# Mutating a minibinder against a DUF3888 domain-containing protein

The target is a DUF3888 domain-containing protein from Bacillales.

Target sequence: MKKSLSILFSFILLLTFSTVKAEAVNTDDLQLHDELILYLMIPIIGKGLEKHYGEHKQYEDEKILEIEKRDGYFDITVQVTTFEGAHNPPNDLVTITFSNYHSTSWRAIDFKSKRLKSNE

Starting binder: MNPKELKKKRRKKQKKILKEAEKLLKKYKKKIKKLEKEGADPDLIEFYKEFYEMLKRSYKEYKAWVARNA

A model of the two together, with the target as the first chain:
């Protein structure tokens, strides 16, 4: 009950906060909020990709799928599309969950990828 | 655009992102103070404090990364 209520409360608060801000400065402020977080996470996302691929990997089309409150920390799930060279295939659709559990820095705790077919 | 112009544009964008993140951290700190003054639900206050710390950590890591790649 308390865990379910806390999760629902977190979503309601985020939506309520976003809704109040959205009604005043709707799509721009909400998008800037997520966009700002994604910019701040550039080195973290890069490290997560590099750990998996064994090399520096470029990406685009980043978005936050979920921010989940835990007990004293957050998990953030981010989705990106990797590419080669000048935005060329092969492309992977990558989903990484980052956690800031106990302090020091963001850590990738889950990694999923799917190779995209050309012209999909 | 030549390499010097691309580097200058990147640095300008990075400075803008740091400035906007600092503004957002300030706004959340004020939000937390307001909630405390209003006697809001302690669980709500804790949620905003944890979210603030999440943003602050992300900001610190990005700032350090920018400095290393300057």
């Amino acid at each position: 009950m308390k865990k379910s209520l806390s999760i629902l409360f977190s979503f309601i608060l985020l939506l309520t906060f976003s809704t109040v801000k959205a009604e005043a400065v709707n799509t721009d402020d909400l998008q800037l909020h997520d966009e700002l977080i994604l910019y701040l996470m550039i080195p973290i996302i890069g490290k997560g990709l590099e750990k998996h691929y064994g090399e520096h990997k470029q990406y685009e089309d980043e978005k936050i799928l979920e921010i989940e409150k835990r007990d004293g920390y957050f998990d953030i799930t981010v989705q990106v599309t990797t590419f080669e060279g000048a935005h060329n295939p092969p492309n992977d659709l990558v989903t990484i969950t980052f956690s800031n559990y106990h302090s020091t820095s963001w850590r990738a705790i889950d990694f999923k990828s799917k190779r995209l077919k050309s012209n999909e | 655009m030549n390499p010097k112009e691309l580097k200058k544009k990147r640095r300008k964008k990075q400075k803008k992102i740091l400035k906007e993140a600092e503004k957002l951290l300030k706004k959340y700190k004020k939000k937390i103070k307001k909630l405390e003054k209003e006697g809001a639900d302690p669980d709500l206050i804790e949620f905003y404090k944890e979210f603030y710390e999440m943003l602050k950590r992300s900001y610190k890591e990005y700032k350090a990364w920018v400095a290393r790649n300057a």

Nothing here is measured in a lab: every structure and every effect on binding is a computed prediction.

## Round 1: Glu20Phe

Glu20, on the binder's first helix, only grazes target Leu36. Relative to the starting design, Glu20Phe makes the predicted interaction much weaker. The variant has no reliable bound position, so its contacts cannot explain why, though a large ring may not fit here. The starting design remains the incumbent.

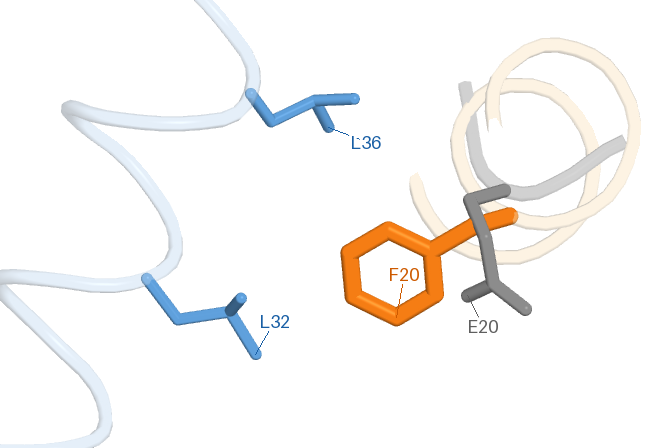
Glu20Phe near target Leu32 and Leu36, with the old side chain gray, the new one orange and target residues blue. Throughout, dashed lines are the polar contacts of just the one model drawn; the discussion ignores those that don't recur across predictions.

## Round 2: Phe51Tyr

Phe51, on the binder's second helix, rests against target Phe74. For the Phe51Tyr variant, the predicted strength of binding grows, and it becomes the incumbent. Tyrosine keeps the Phe74 contact and adds target Leu30, so the benefit probably comes from preserving the ring while extending its reach.

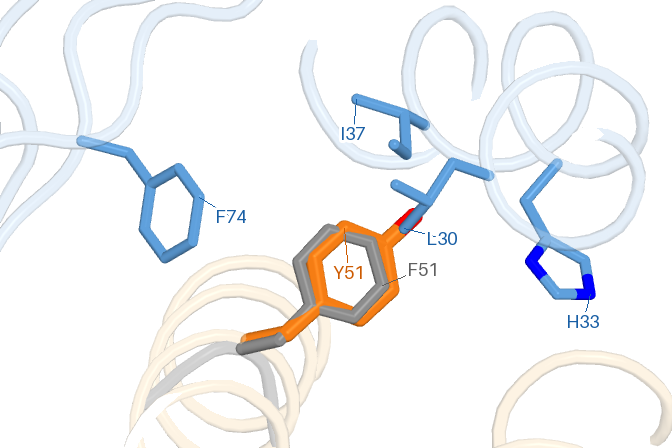
Phe51Tyr with target Leu30, His33, Ile37 and Phe74, the old binder overlaid on the new pose.

## Round 3: Glu20Trp, Leu24Asn and Met54Tyr

On the first helix, Glu20 grazes target Leu36, and Leu24 lies against target His33 and Leu36. On the second, Met54 contacts target Phe74 and Trp106. When introduced together, these mutations severely impair predicted binding and are dropped. No convincing complex forms. Added bulk or the loss of a nonpolar leucine could be responsible.

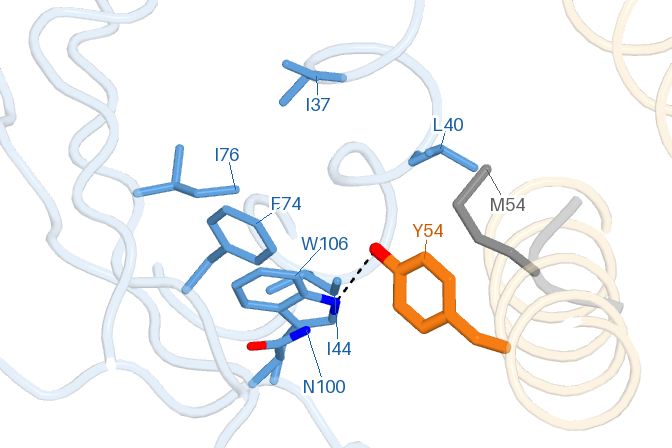
Met54Tyr among target residues including Phe74, Ile76 and Trp106.

## Round 4: Ala21Arg

Ala21, on the first helix, tucks against target Leu36 and Leu40. Relative to the incumbent, Ala21Arg makes the modelled interaction much weaker and is discarded. The binder cannot be placed with confidence. A space that holds a methyl group against two leucines probably has neither the room nor the polar partners for arginine.

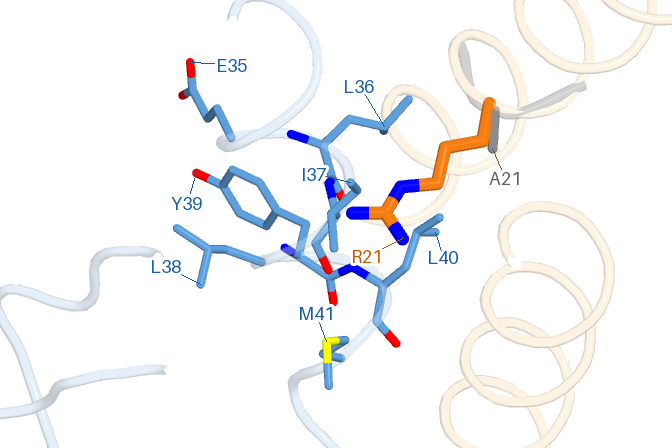
Ala21Arg overlaid on the earlier pose, with target residues including Leu36, Tyr39 and Leu40.

## Round 5: Met54Trp

Binder Met54 lies against target Phe74 and Trp106. For the Met54Trp variant, predicted binding strength shrinks, so methionine stays. The tryptophan touches target Ile37, Ile76, Asn100 and Trp106 but leaves Phe74, and binder Leu55 loses target Ile37. A flexible chain seems to fit this hydrophobic patch better than a rigid ring, which would also be consistent with the tyrosine in round 3.

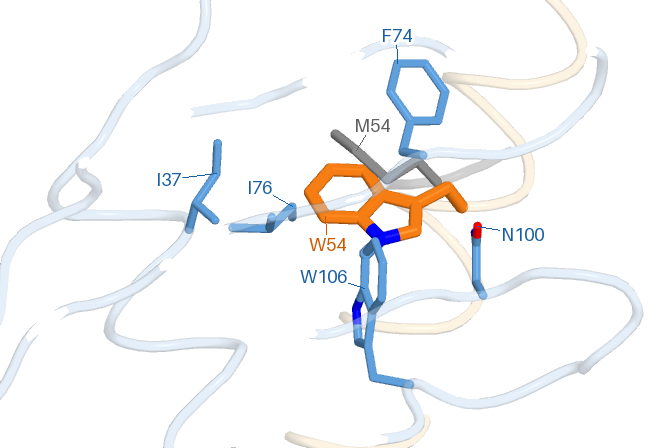
Met54Trp with target Ile37, Phe74, Ile76, Asn100 and Trp106.

## Round 6: Arg57Gln, Tyr59Phe and Tyr62Met

All three sit on the second helix. Arg57 hydrogen-bonds to the backbone of target Ser103 and touches Thr104 and Ser105. Tyr59 brushes target Leu40, while Tyr62 covers target Tyr39, Leu40 and Pro43. In this binder, the trio sharply impairs predicted binding and is dropped. No dependable pose emerges. Losing the broad Tyr62 ring is one plausible cause, but the three effects cannot be separated.

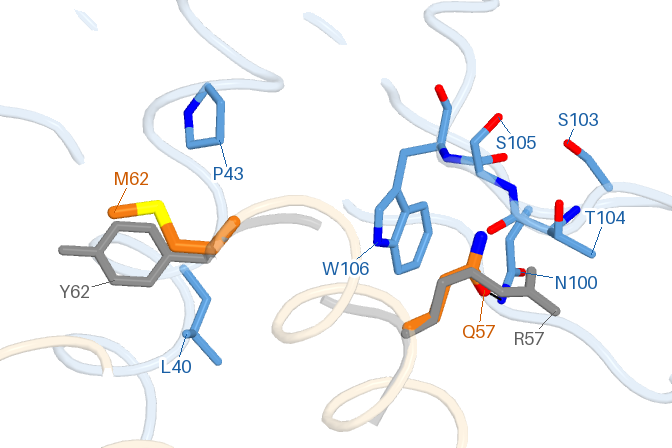
Arg57Gln and Tyr62Met with target residues including Leu40, Pro43, Ser103 and Thr104.

## Round 7: Lys27Asn, Glu61Trp and Trp65Asn

Lys27, on the first helix, has no consistent target partner. On the second, Glu61 touches target Ser105 and hydrogen-bonds to the Trp106 backbone, and Trp65 covers target Ile42 and Pro43. Compared with the incumbent, this set makes the predicted interaction far weaker and is rejected. Without a trustworthy complex, this round alone cannot assign the blame.

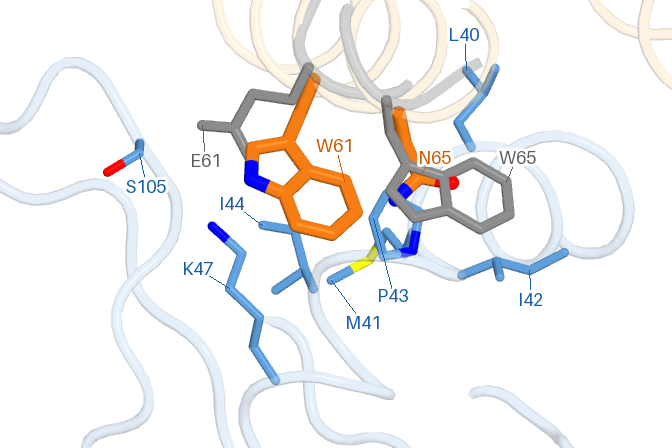
Glu61Trp and Trp65Asn overlaid on the earlier pose, with target residues including Ile42, Pro43 and Ser105.

## Round 8: Tyr28Asn, Phe47Glu and Arg57Tyr

Tyr28, on the first helix, leans on and hydrogen-bonds to target His33. On the second, Phe47 contacts target Leu30, Lys69 and Phe74, and Arg57 follows the target loop from Ser103 to Ser105. For this variant, computed binding strength shrinks greatly, and the incumbent stands.

Tyr57 makes extensive contacts with the loop, including backbone hydrogen bonds. However, Asn28 hardly reaches His33, Glu47 keeps only Leu30, and binder Tyr51 trades target Phe74 for His33. The lost aromatic packing probably outweighs the new contacts.

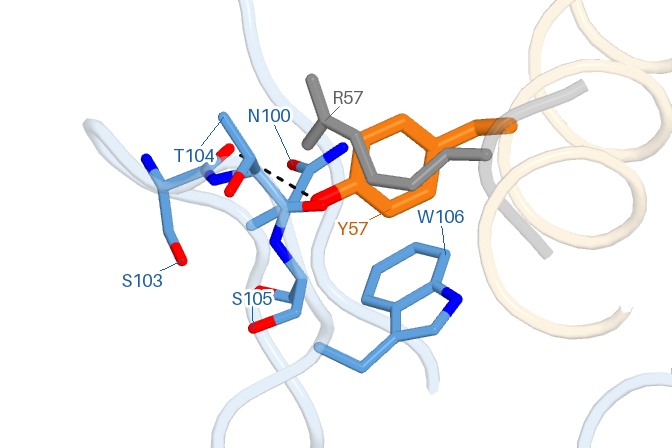
Arg57Tyr with target Asn100, Ser103, Thr104, Ser105 and Trp106.

## Round 9: Glu61Trp

Binder Glu61, which meets target Ser105 and the Trp106 backbone, now changes alone. Introduced by itself, Glu61Trp severely impairs predicted binding and is discarded. No reliable pose is found, perhaps because tryptophan is much bulkier and cannot accept the hydrogen bond. This mutation could account for round 7, although that does not clear the other two.

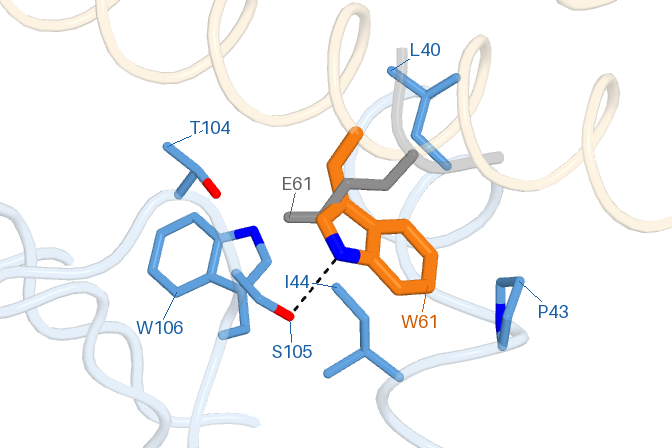
Glu61Trp with target residues including Ile44, Ser105 and Trp106.

## Round 10: Leu44Trp

Leu44, early in the second helix, just brushes target Ala24. Relative to the incumbent, Leu44Trp makes the predicted interaction weaker and is not kept. The tryptophan finds no lasting partner, and binder Tyr51 loses target Leu30. The extra bulk may disturb nearby packing while contributing none of its own.

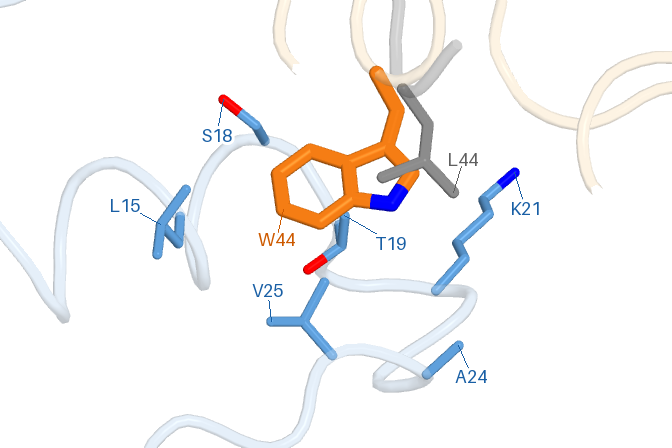
Leu44Trp with target residues including Lys21, Ala24 and Val25.

## Round 11: Phe47His

Binder Phe47 sits against target Leu30, Lys69 and Phe74. For the Phe47His variant, expected binding strength shrinks, so phenylalanine stays. Histidine holds none of those contacts steadily, and binder Glu50 loses target Gly72. Together with the glutamate in round 8, this suggests that the site prefers a nonpolar side chain.

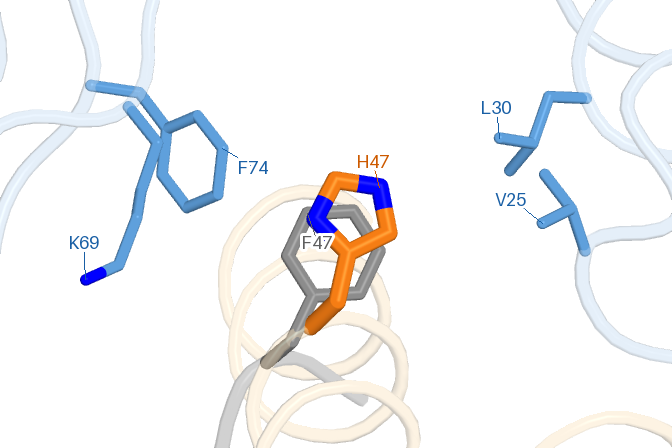
Phe47His with target Val25, Leu30, Lys69 and Phe74.

## Round 12: Lys13Arg, Lys27Val and Asp41Asn

On the first helix, Lys13 lies against target Tyr39, and Lys27 has no regular partner. Asp41, in the binder's loop, grazes target Lys21. Introduced together, the mutations impair modelled binding and are dropped. Arg13 scarcely reaches Tyr39, neither Val27 nor Asn41 holds a contact, and binder Ile17 loses target Leu36. Looser packing along the first helix may be the cause, but no single mutation is isolated.

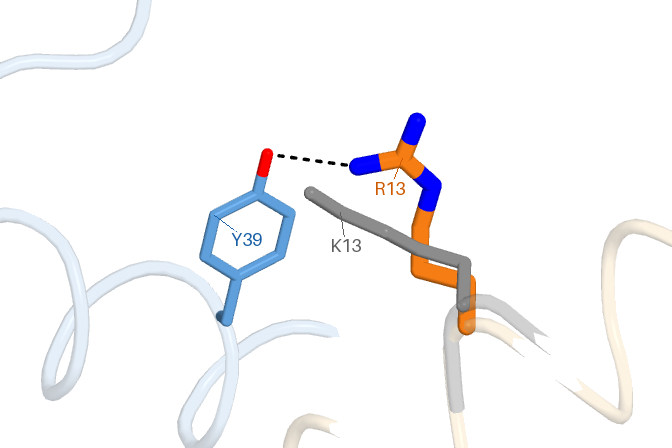
Lys13Arg beside target Tyr39.

## Round 13: Glu50Tyr

Glu50, on the second helix, forms a salt bridge with target Lys69 and touches Gly72 and Phe74. Against the incumbent, Glu50Tyr makes the predicted interaction much weaker and is rejected. The binder has no dependable placement. Replacing the lysine's negative partner with a bulky neutral ring is a likely reason.

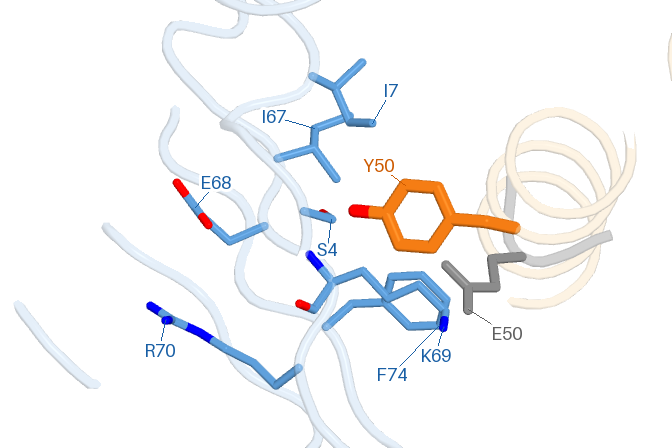
Glu50Tyr with target residues including Ile67, Lys69 and Phe74.

## Round 14: Ile17Lys, Tyr28Gln and Tyr62Trp

Ile17, on the first helix, contacts target Leu36 and Tyr39. Binder Tyr28 hydrogen-bonds to target His33, and binder Tyr62 covers target Tyr39, Leu40 and Pro43. For this variant, predicted binding strength falls steeply, leaving the incumbent in place. There is no credible complex to inspect. A charge on a nonpolar patch, a lost ring and an enlarged ring could each contribute.

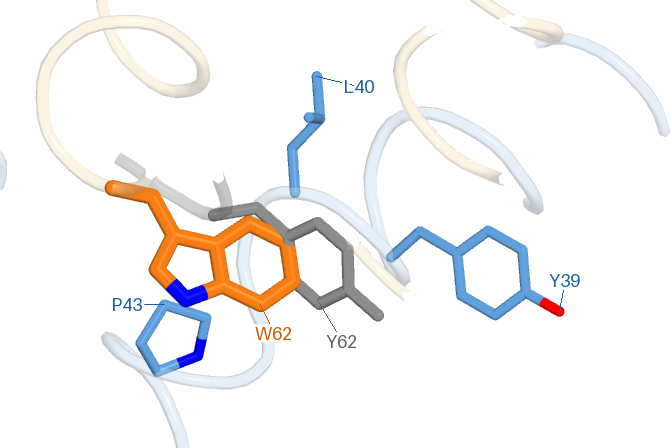
Tyr62Trp with target Tyr39, Leu40 and Pro43.

## Round 15: Ser58Leu

Ser58, on the second helix, touches target Leu40 and hydrogen-bonds to target Trp106. When introduced into this binder, Ser58Leu improves predicted binding and joins Phe51Tyr in the incumbent.

Leucine gives up the hydrogen bond and nestles against both residues. Filling this hydrophobic space is apparently worth more than the polar bond, even though binder Ile17, Glu50 and Glu61 lose contact with target Leu36, Gly72 and Ser105, respectively.

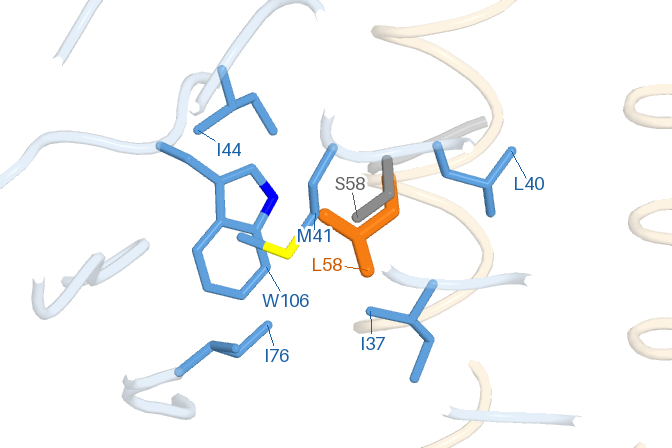
Ser58Leu among target residues including Ile37, Leu40 and Trp106.

## Round 16: Ile17Met, Leu58Tyr and Tyr62Asn

In the new incumbent, Ile17 touches target Tyr39, Leu58 meets target Leu40 and Trp106, and Tyr62 covers target Tyr39, Leu40 and Pro43. Relative to it, these mutations make the computed interaction far weaker and are discarded. No pose is reliable. Tyrosine may overfill position 58 while asparagine leaves a gap at 62, but neither is tested alone.

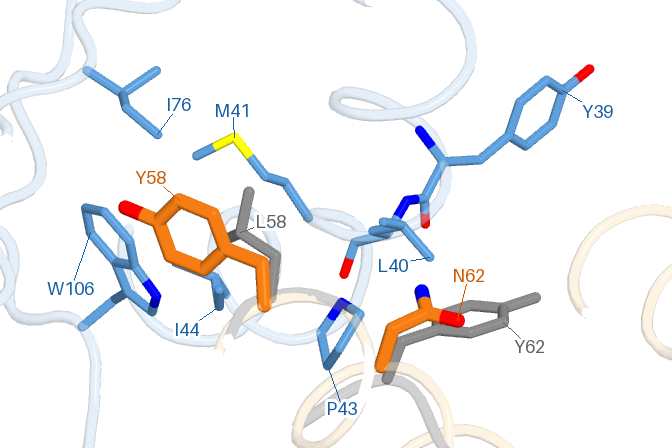
Leu58Tyr and Tyr62Asn overlaid on the earlier pose, with target residues including Leu40, Pro43 and Trp106.

## Round 17: Ile17Ser, Leu58Lys and Tyr59Arg

Binder Ile17 rests on target Tyr39, Leu58 contacts target Leu40 and Trp106, and Tyr59 skims target Leu40. For this variant, predicted binding strength shrinks drastically, and the incumbent is unchanged. The binder finds no convincing position. All three mutations put polar or charged groups near a largely nonpolar surface, where shedding their water is probably costly.

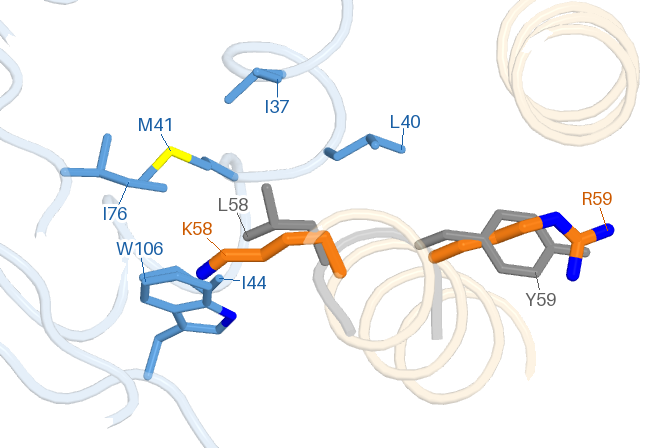
Leu58Lys and Tyr59Arg overlaid on the earlier pose, with target residues including Ile37, Leu40 and Trp106.

## Round 18: Glu50Asp, Arg57Leu and Trp65Tyr

On the second helix, Glu50 pairs with target Lys69 and touches Phe74. Arg57 hydrogen-bonds to the target Ser103 backbone and touches Thr104, while Trp65 covers target Ile42 and Pro43. Introduced together, the mutations improve predicted binding, and all three are kept.

Asp50 preserves the salt bridge and touches target Gly72. Leu57 lies along target Thr104, Ser105 and Trp106, and Tyr65 retains both of the tryptophan's partners. Binder Ile17 regains target Leu36, and binder Glu61 hydrogen-bonds to the Trp106 backbone again. Extra nonpolar packing near Trp106 may help, but the credit belongs to the set.

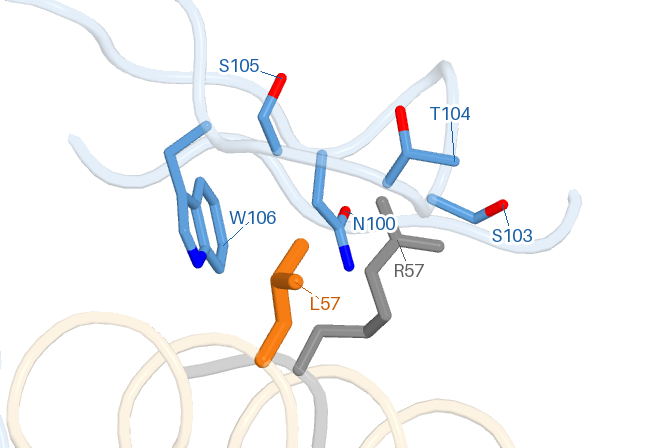
Arg57Leu with target Asn100, Ser103, Thr104, Ser105 and Trp106.

## What this target wants from a binder

The best design carries Glu50Asp, Phe51Tyr, Arg57Leu, Ser58Leu and Trp65Tyr, and its predicted binding is far stronger than that of the starting design.

Final binder: MNPKELKKKRRKKQKKILKEAEKLLKKYKKKIKKLEKEGADPDLIEFYKDYYEMLKLLYKEYKAYVARNA

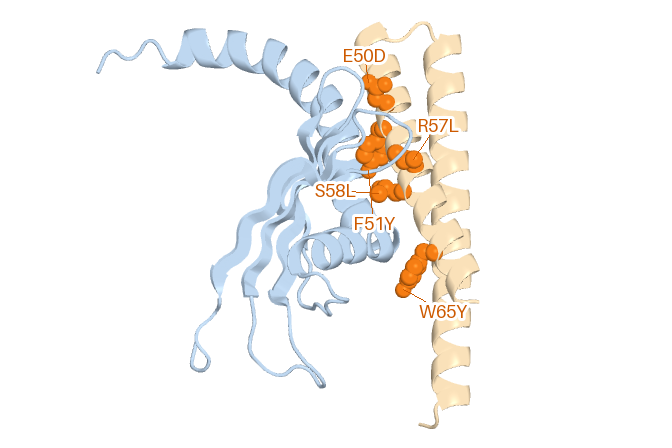
The final complex, with the target pale blue, the binder pale orange and the mutated side chains as orange spheres.

The predictions favor a mostly hydrophobic face on the binder's second helix. Phe47 and Tyr51 supply rings against target Phe74. Flexible Met54 and leucines at 55, 57 and 58 cover the patch around target Ile37, Leu40 and Trp106. Tyr62 and an aromatic residue at 65 flank target Pro43. The first helix adds a small Ala21 against target Leu40, with nonpolar Ile17 and Leu24 on target Leu36. Support is less direct for positions 17, 24, 57, 62 and 65, which change only in combinations, and for 55, which never changes.

They also favor two acidic side chains: one at 50 facing target Lys69, and Glu61, which in the final complex reaches target Lys47 and the Trp106 backbone.

The predictions disfavor large rings at 20, 44, 50, 54 and 61, arginine at 21, and polar replacements for Phe47 or, less certainly, elsewhere on the hydrophobic face. Added size is favored in modest steps, as with Phe51Tyr and Ser58Leu, where the new side chain keeps its existing partners.